Nanobody design against a ChrR-like cupin domain-containing protein

A tryptophan on an early strand of this ChrR-like cupin domain-containing protein offers a broad aromatic surface, in a site that also includes acidic loops. The binder is a 117-residue nanobody (VHH). Every structure here is a computed model, and every gain, loss or tie is a calculated estimate rather than a measurement.

Target sequence, possibly one domain of the protein: MVEKILNWDEEAGVSTRMLKFPPGVETSEVIFHDFWEEVFILEGELHDKSISTTFTGGMYACRPPGMPHGPYISPIGCTTFEVRYYRK

Starting nanobody: QVQLQESGGGLVQPGGSLRLSCAASGFTLSDYSMRWYRQAPGEEREFVAFIGRLGSFTNYADSVKGRFTISRDNGKNTLYLQMNSLKPEDTAVYFCVAERLDRVISWGQGTQVTVSS

This is the structural model for those sequences.
């Protein structure tokens, strides 16, 4: 899994990144974090076991703070665009 | 200068309790999510507990669920770990960690917890 940081502002508490899940990736951990995460699927497929949902290109998800997500499966690979931030 | 300093470790009998503290200096703890990790000699660092910036949600490793409680007092700039029903396998150096947007900003220095009869 490869990350490309597009924007990072630690003081303001905002970041934008792209993630690339290689074909056949399967992760093992449920992920928790305390920031908002908005995800747009640029291409491919990403299955989230926590919510039993498969996302494909063109789909959008919003993860509020504390929402469990993952583990992931991506048989054909997946590229995501993600905006991460804290809210007032 | 960002610093985290743990305290409260020590020697305790099985079944006993300890409360670890992690004091932050040089930054405002309320801007960070916090974790406890532990490491026994010759082993890899192991996740113990997570708490969000505002304290509204927590998560624990399966091995400590129901026995350990993570908490924070942002007014005192301090993170806590209440450890109850301690077992010999809880013996380790315990570290606190501050994170922002999933990036580690600072590691604590560690405090030794030894559970032995």
């Amino acid at each position: 899994m490869v990350e490309k940081i597009l924007n990072w502002d630690e003081e303001a508490g905002v970041s934008t990144r792209m993630l690339k899940f290689p074909p056949g990736v399967e992760t093992s951990e449920v992920i928790f974090h305390d920031f908002w995460e908005e995800v747009f699927i640029l291409e491919g497929e990403l299955h989230d076991k926590s919510i039993s949902t498969t996302f494909t290109g063109g789909m959008y998800a919003c993860r509020p703070p504390g929402m469990p997500h993952g583990p992931y499966i991506s048989p054909i690979g997946c590229t995501t665009f993600e905006v991460r931030y804290y809210r007032k | 200068q960002v610093q985290l300093q743990e305290s409260g470790g020590g020697l305790v009998q099985p079944g006993g309790s300890l409360r670890l503290s992690c004091a932050a200096s040089g930054f405002t703890l309320s801007d960070y999510s916090m974790r406890w990790y532990r490491q026994a000699p010759g082993e890899e660092r192991e996740f113990v507990a997570f708490i969000g910036r505002l304290g509204s949600f927590t998560n624990y490793a399966d091995s400590v669920k129901g026995r350990f409680t993570i908490s924070r007092d942002n007014g005192k700039n301090t993170l806590y770990l209440q450890m109850n029903s301690l077992k010999p396998e809880d013996t380790a150096v315990y570290f606190c960690v501050a994170e922002r947007l999933d990036r580690v900003i600072s590691w604590g220095q560690g405090t030794q917890v030894t559970v032995s009869s």

Numbering is sequential along each chain, not an antibody scheme. The tryptophan is target Trp8, which the binder's CDR3 meets along with Glu3, Glu10, Arg84 and Tyr86. CDR2 lies against the target loops carrying Phe32 to Asp34, Pro65 and Gly66. Each variant makes changes to the parent, the best design so far.

Variant 1. Histidine in place of Ser33, lysine in place of Gly52 and methionine in place of Arg100 have a strongly negative predicted effect. The variant has no reliable pose. In the parent, both small residues graze target Asp34, while Arg100 hydrogen-bonds to the backbone of target Glu10 and Glu11, which a methionine side chain cannot do. Crowding and lost bonds are both plausible causes.

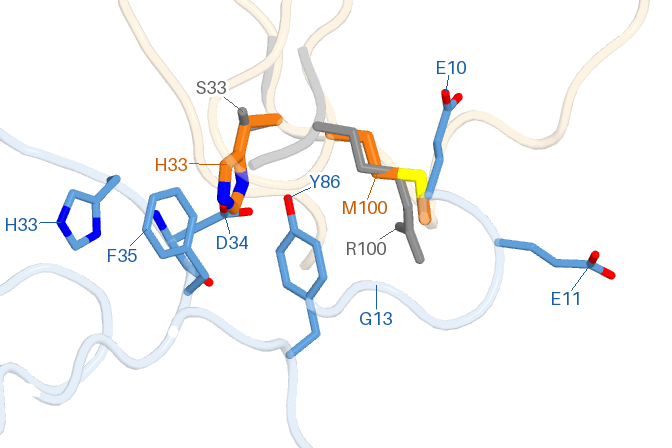
Methionine in place of Arg100 and histidine in place of Ser33, laid onto the parent's pose near target Glu10, Glu11 and Asp34, with old side chains gray, new ones orange and target residues blue. Dashes in these pictures mark polar contacts in a single prediction; a bond that most other predictions lack is treated as absent in the text.

Variant 2. With methionine in place of Phe50, predicted affinity is about level, and the parent stays. The CDR2 ring packs on target His33, whereas methionine makes no lasting contact. Smaller contacts shift elsewhere, including a new hydrogen bond from binder Asp102 to target His33. The ring's packing appears dispensable or easily offset.

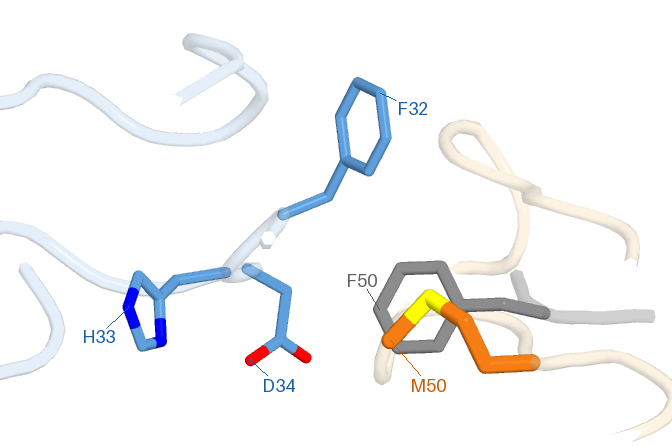
Methionine in place of Phe50, beside target Phe32, His33 and Asp34.

Variant 3. Glutamine in place of Gly52, with glycine in place of Asp102, scores below the parent. Glutamine packs on target Asp34 and binder Ser33 gains a hydrogen bond to it, but binder Arg53 loses its backbone bond there, and other CDR2 packing weakens. In CDR3, glycine gives up the salt bridge to target Arg84. Either change could be responsible.

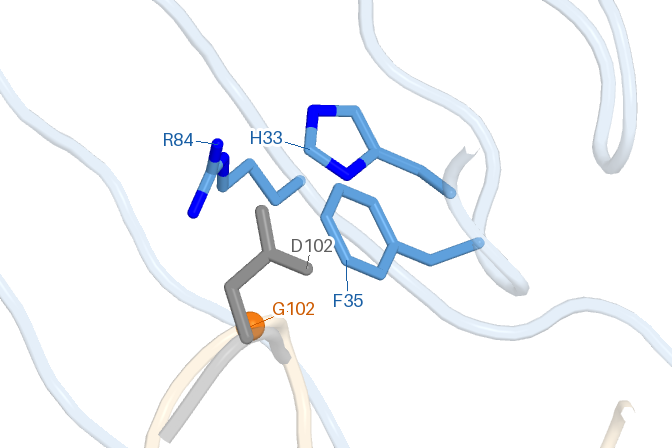
Glycine in place of Asp102, beside target His33, Phe35 and Arg84.

Variant 4. Predicted affinity is lower with asparagine in place of Ser33 and glycine in place of Asp102. No dependable pose emerges. The variant enlarges a CDR1 residue close to target Asp34 and again removes the partner of target Arg84, and the two effects cannot be separated.

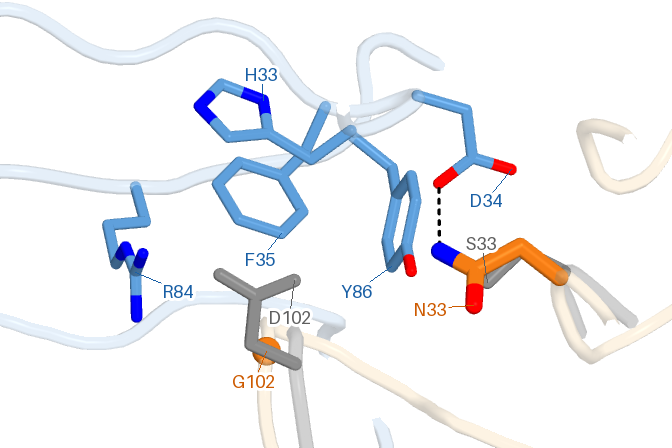
Glycine in place of Asp102 and asparagine in place of Ser33, near target Asp34, Phe35 and Arg84.

Variant 5. Isoleucine in place of Phe57 has a positive predicted effect and becomes the parent. It keeps the ring's packing on target Pro65 and Gly66 and adds target Asp34, which binder Phe50 now also reaches. A compact, branched side chain seems to settle between these loops better than a flat ring.

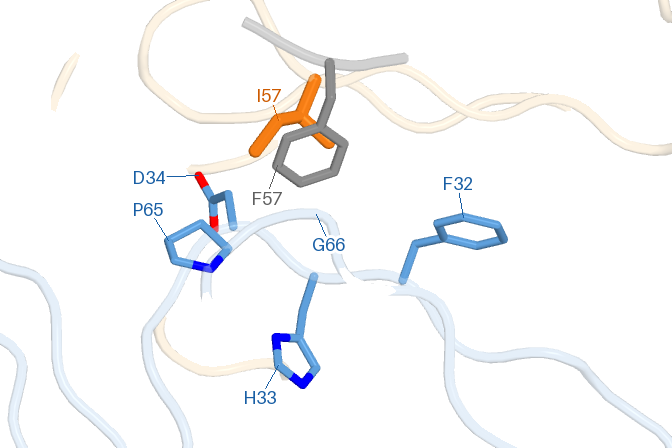
Isoleucine in place of Phe57, beside target Asp34, Pro65 and Gly66.

Variant 6. Tryptophan in place of Tyr32, leucine in place of Arg103 and valine in place of Ile105 score far below the parent. The model cannot place this variant with confidence. Gone are the tyrosine hydroxyl, the likely donor to target Glu10, and the arginine that pairs with target Glu3 while lying across Ile5 and Trp8. Binder Ile105 only brushes the target in the parent, so the polar losses are the likelier causes.

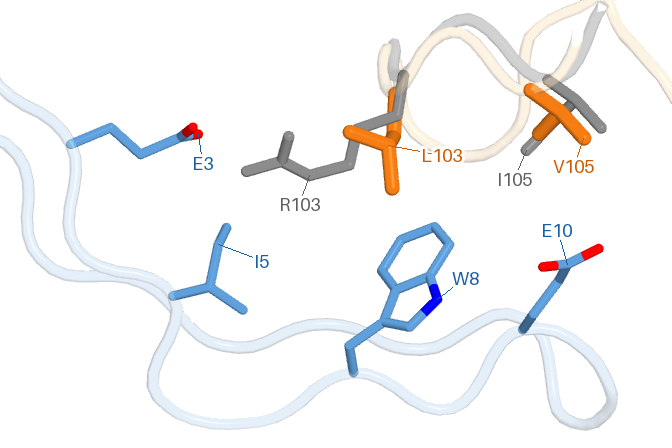
Leucine in place of Arg103 and valine in place of Ile105, near target Glu3, Ile5, Trp8 and Glu10.

Variant 7. Predicted affinity is much lower with leucine in place of Arg53 and tyrosine in place of both Leu101 and Asp102. The pose is unresolved. The parent's Leu101 nestles among target Trp8, Gly13, Val14, Phe35, Arg84 and Tyr86, where a tyrosine may not fit. The other changes remove salt bridges to target Asp34 and Arg84.

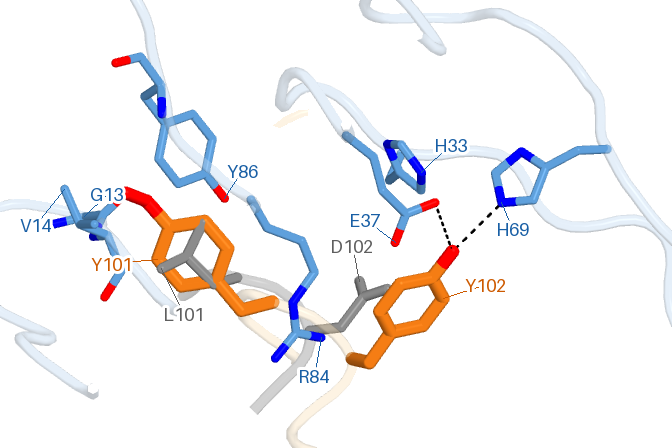
Tyrosine in place of Leu101 and of Asp102, near target Gly13, Val14, Arg84 and Tyr86.

Variant 8. Phenylalanine in place of Asp31, with glycine in place of Asp102, scores above the parent and replaces it. CDR1 position 31 makes no steady contact before or after. Glycine loses the salt bridge to target Arg84, while binder Arg100 gains packing on target Trp8. Shedding two negative charges may suit an acidic site, but neither change can take the credit alone. The salt bridge is evidently optional, which casts suspicion on the accompanying changes in variants 3 and 4.

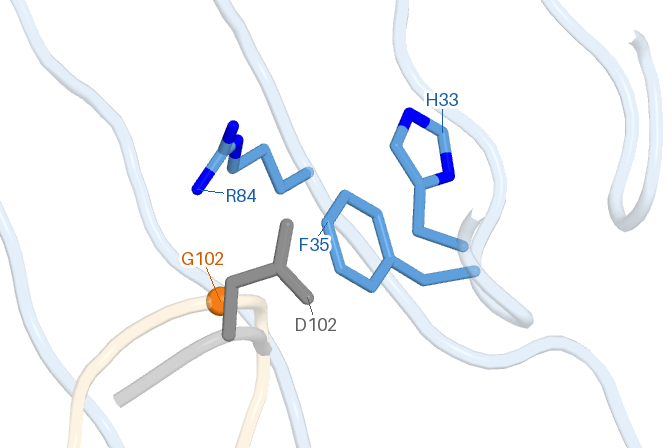
Glycine in place of Asp102, with target His33, Phe35 and Arg84.

Variant 9. The predicted effect of proline in place of Ser33, glutamate in place of Arg53 and glutamine in place of Asn59 is strongly negative. No trustworthy pose is found. Glutamate puts a like charge where arginine pairs with target Asp34, so repulsion is a reasonable guess. Proline may also distort CDR1, and glutamine may disturb the packing on target Phe32.

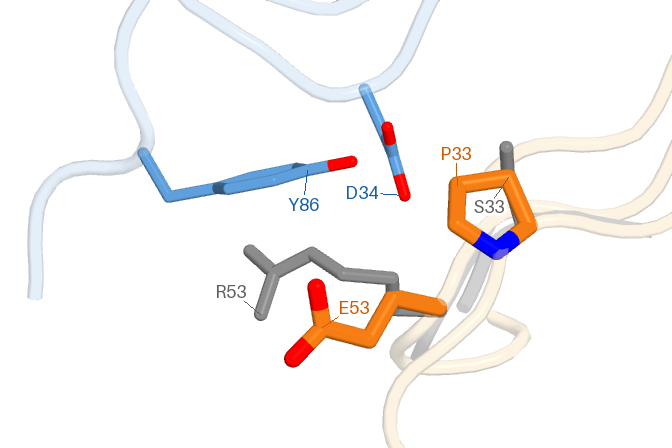
Glutamate in place of Arg53 and proline in place of Ser33, near target Asp34 and Tyr86.

Variant 10. Alanine in place of Gly52 and tyrosine in place of Ile57 give lower predicted affinity. Alanine packs on target Asp34, but tyrosine trades the isoleucine's contacts with target Asp34, Pro65 and Gly66 for Phe32. Binder Phe50 also leaves target His33. This fits a preference for a compact residue at 57, though alanine may share the blame.

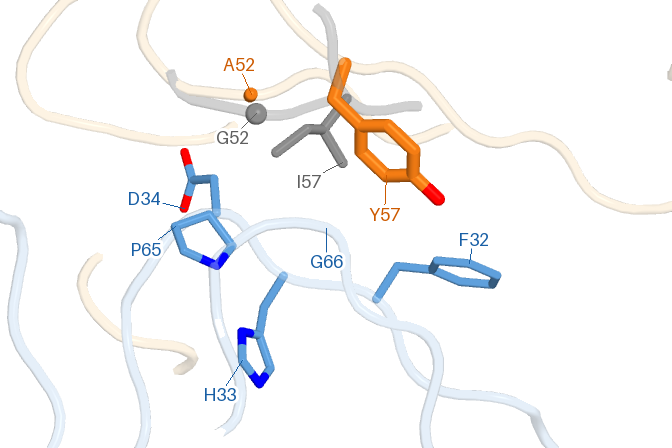
Tyrosine in place of Ile57 and alanine in place of Gly52, near target Phe32, Asp34, Pro65 and Gly66.

Variant 11. Phenylalanine in place of Leu29, serine in place of Arg35 and aspartate in place of Ser56 have a positive predicted effect, and all carry forward. The old arginine only skims target Phe32, and none of the new residues touches the target steadily. The contacts do not explain the gain. The binder also becomes more negative here, so overall charge is no simple guide.

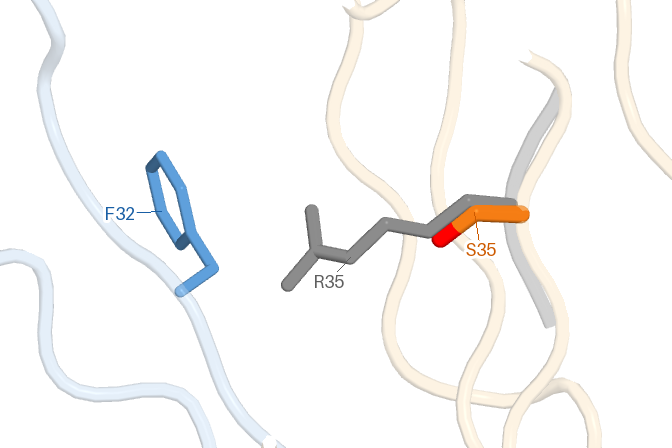
Serine in place of Arg35, beside target Phe32.

Variant 12. Alanine in place of Arg100 scores far below the parent. It still touches target Trp8, but loses the hydrogen bonds to the backbone of target Glu10 and Glu11 and the packing on Glu10 and Tyr86. Binder Arg53 also loses its salt bridge to target Asp34. This lone change suggests that the arginine's reach and hydrogen-bond donors steady the wider interface.

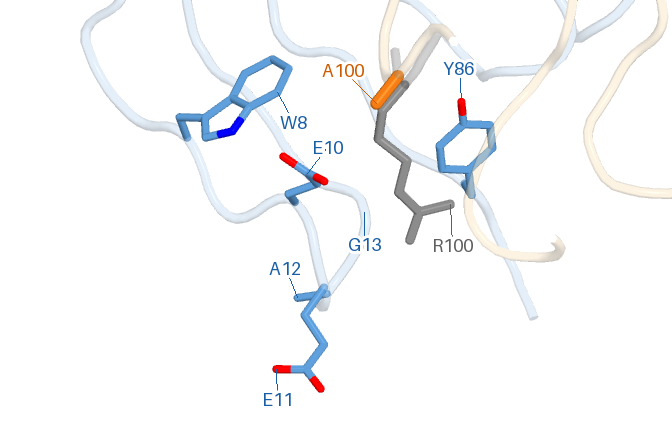
Alanine in place of Arg100, beside target Trp8, Glu10, Glu11 and Tyr86.

Variant 13. Predicted affinity is lower with serine in place of Arg53, glutamate in place of Asn59 and asparagine in place of Gly102. Serine keeps the backbone bond to target Asp34 but loses the salt bridge and the packing on Tyr86. Glutamate still rests on target Phe32, while the new asparagine bonds to that residue's backbone and packs on His33 and Phe35. These additions apparently fail to offset the missing arginine.

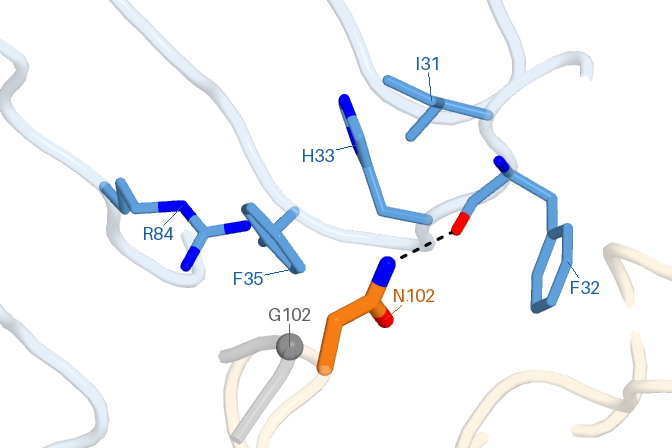
Asparagine in place of Gly102, beside target Phe32, His33 and Phe35.

Variant 14. Tyrosine in place of Arg100 and arginine in place of Leu101 have a large negative predicted effect. The variant finds no convincing pose. Tyrosine probably cannot reproduce the bonds to the target's Glu10 loop, and arginine brings a long, charged side chain into the leucine's largely nonpolar pocket.

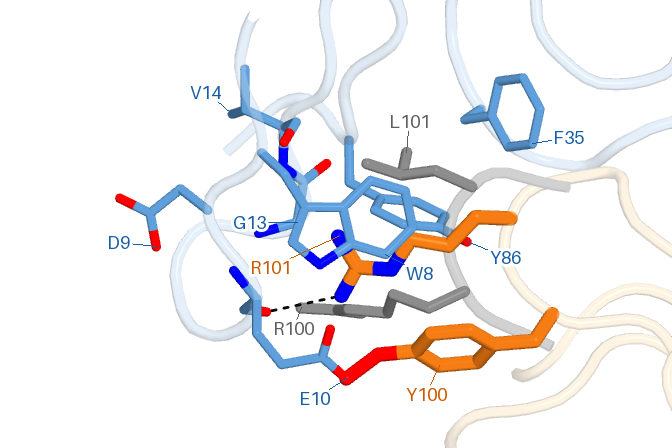
Arginine in place of Leu101 and tyrosine in place of Arg100, near target Trp8, Glu10, Phe35 and Tyr86.

Variant 15. With proline in place of Arg103, predicted affinity is far lower. Proline keeps contact with target Trp8 but loses the salt bridge to Glu3 and the packing on Ile5, and binder Leu101 slips off target Ser15. The lost charge and reach probably matter, as variant 6 also suggests, though proline may additionally strain CDR3.

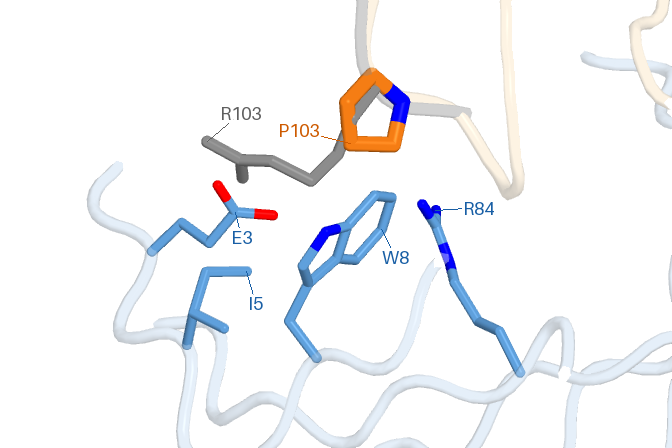
Proline in place of Arg103, beside target Glu3, Ile5 and Trp8.

Variant 16. Asparagine in place of Tyr32, tryptophan in place of Asn59 and phenylalanine in place of Arg100 score below the parent. Tryptophan spreads over target Val30, Phe32 and Pro68, and phenylalanine packs on target Trp8, Glu10, Gly13 and Tyr86. However, the hydrogen bonds from binder positions 32 and 100 vanish, as does the salt bridge from binder Arg53. Extra packing seems a poor substitute for those polar contacts.

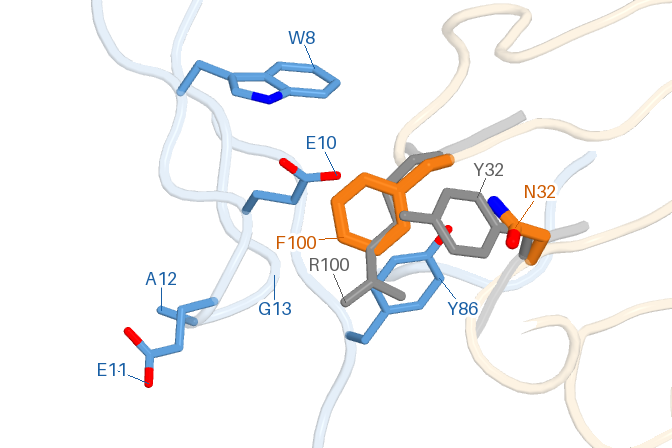
Phenylalanine in place of Arg100 and asparagine in place of Tyr32, near target Trp8, Glu10, Glu11 and Tyr86.

The best design is variant 11, carrying Phe29, Phe31, Ser35, Asp56, Ile57 and Gly102. Its predicted affinity is far higher than that of the starting nanobody, and its modelled interface is moderately confident.

Final nanobody: QVQLQESGGGLVQPGGSLRLSCAASGFTFSFYSMSWYRQAPGEEREFVAFIGRLGDITNYADSVKGRFTISRDNGKNTLYLQMNSLKPEDTAVYFCVAERLGRVISWGQGTQVTVSS

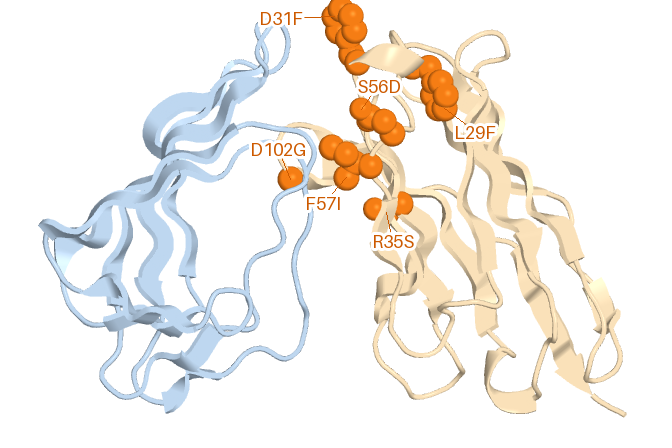
The whole final complex, with the target pale blue, the binder pale orange and side chains that differ from the start shown as orange spheres.

The predictions favor a CDR3 with a leucine between two long, positive side chains. Arg100 bonds to the backbone of target Glu10 and Glu11, and Arg103 pairs with target Glu3 while covering Ile5 and Trp8. Replacing either alone is predicted to be very costly. Leu101 fills the pocket by target Trp8, Phe35 and Tyr86, although its replacements come only alongside other changes. With the same caveat, the models favor Arg53 against target Asp34 and Tyr32 as a hydrogen-bond donor to target Glu10.

Binder position 57 does best with compact, hydrophobic isoleucine against target Pro65 and Gly66. Position 50 tolerates methionine, and position 102 can be glycine, with no salt bridge to target Arg84. The predictions discourage enlarging binder Ser33 or Gly52, putting a bulkier or charged residue at 101, and trading the polar contacts with the target's acidic residues and loops for hydrophobic bulk.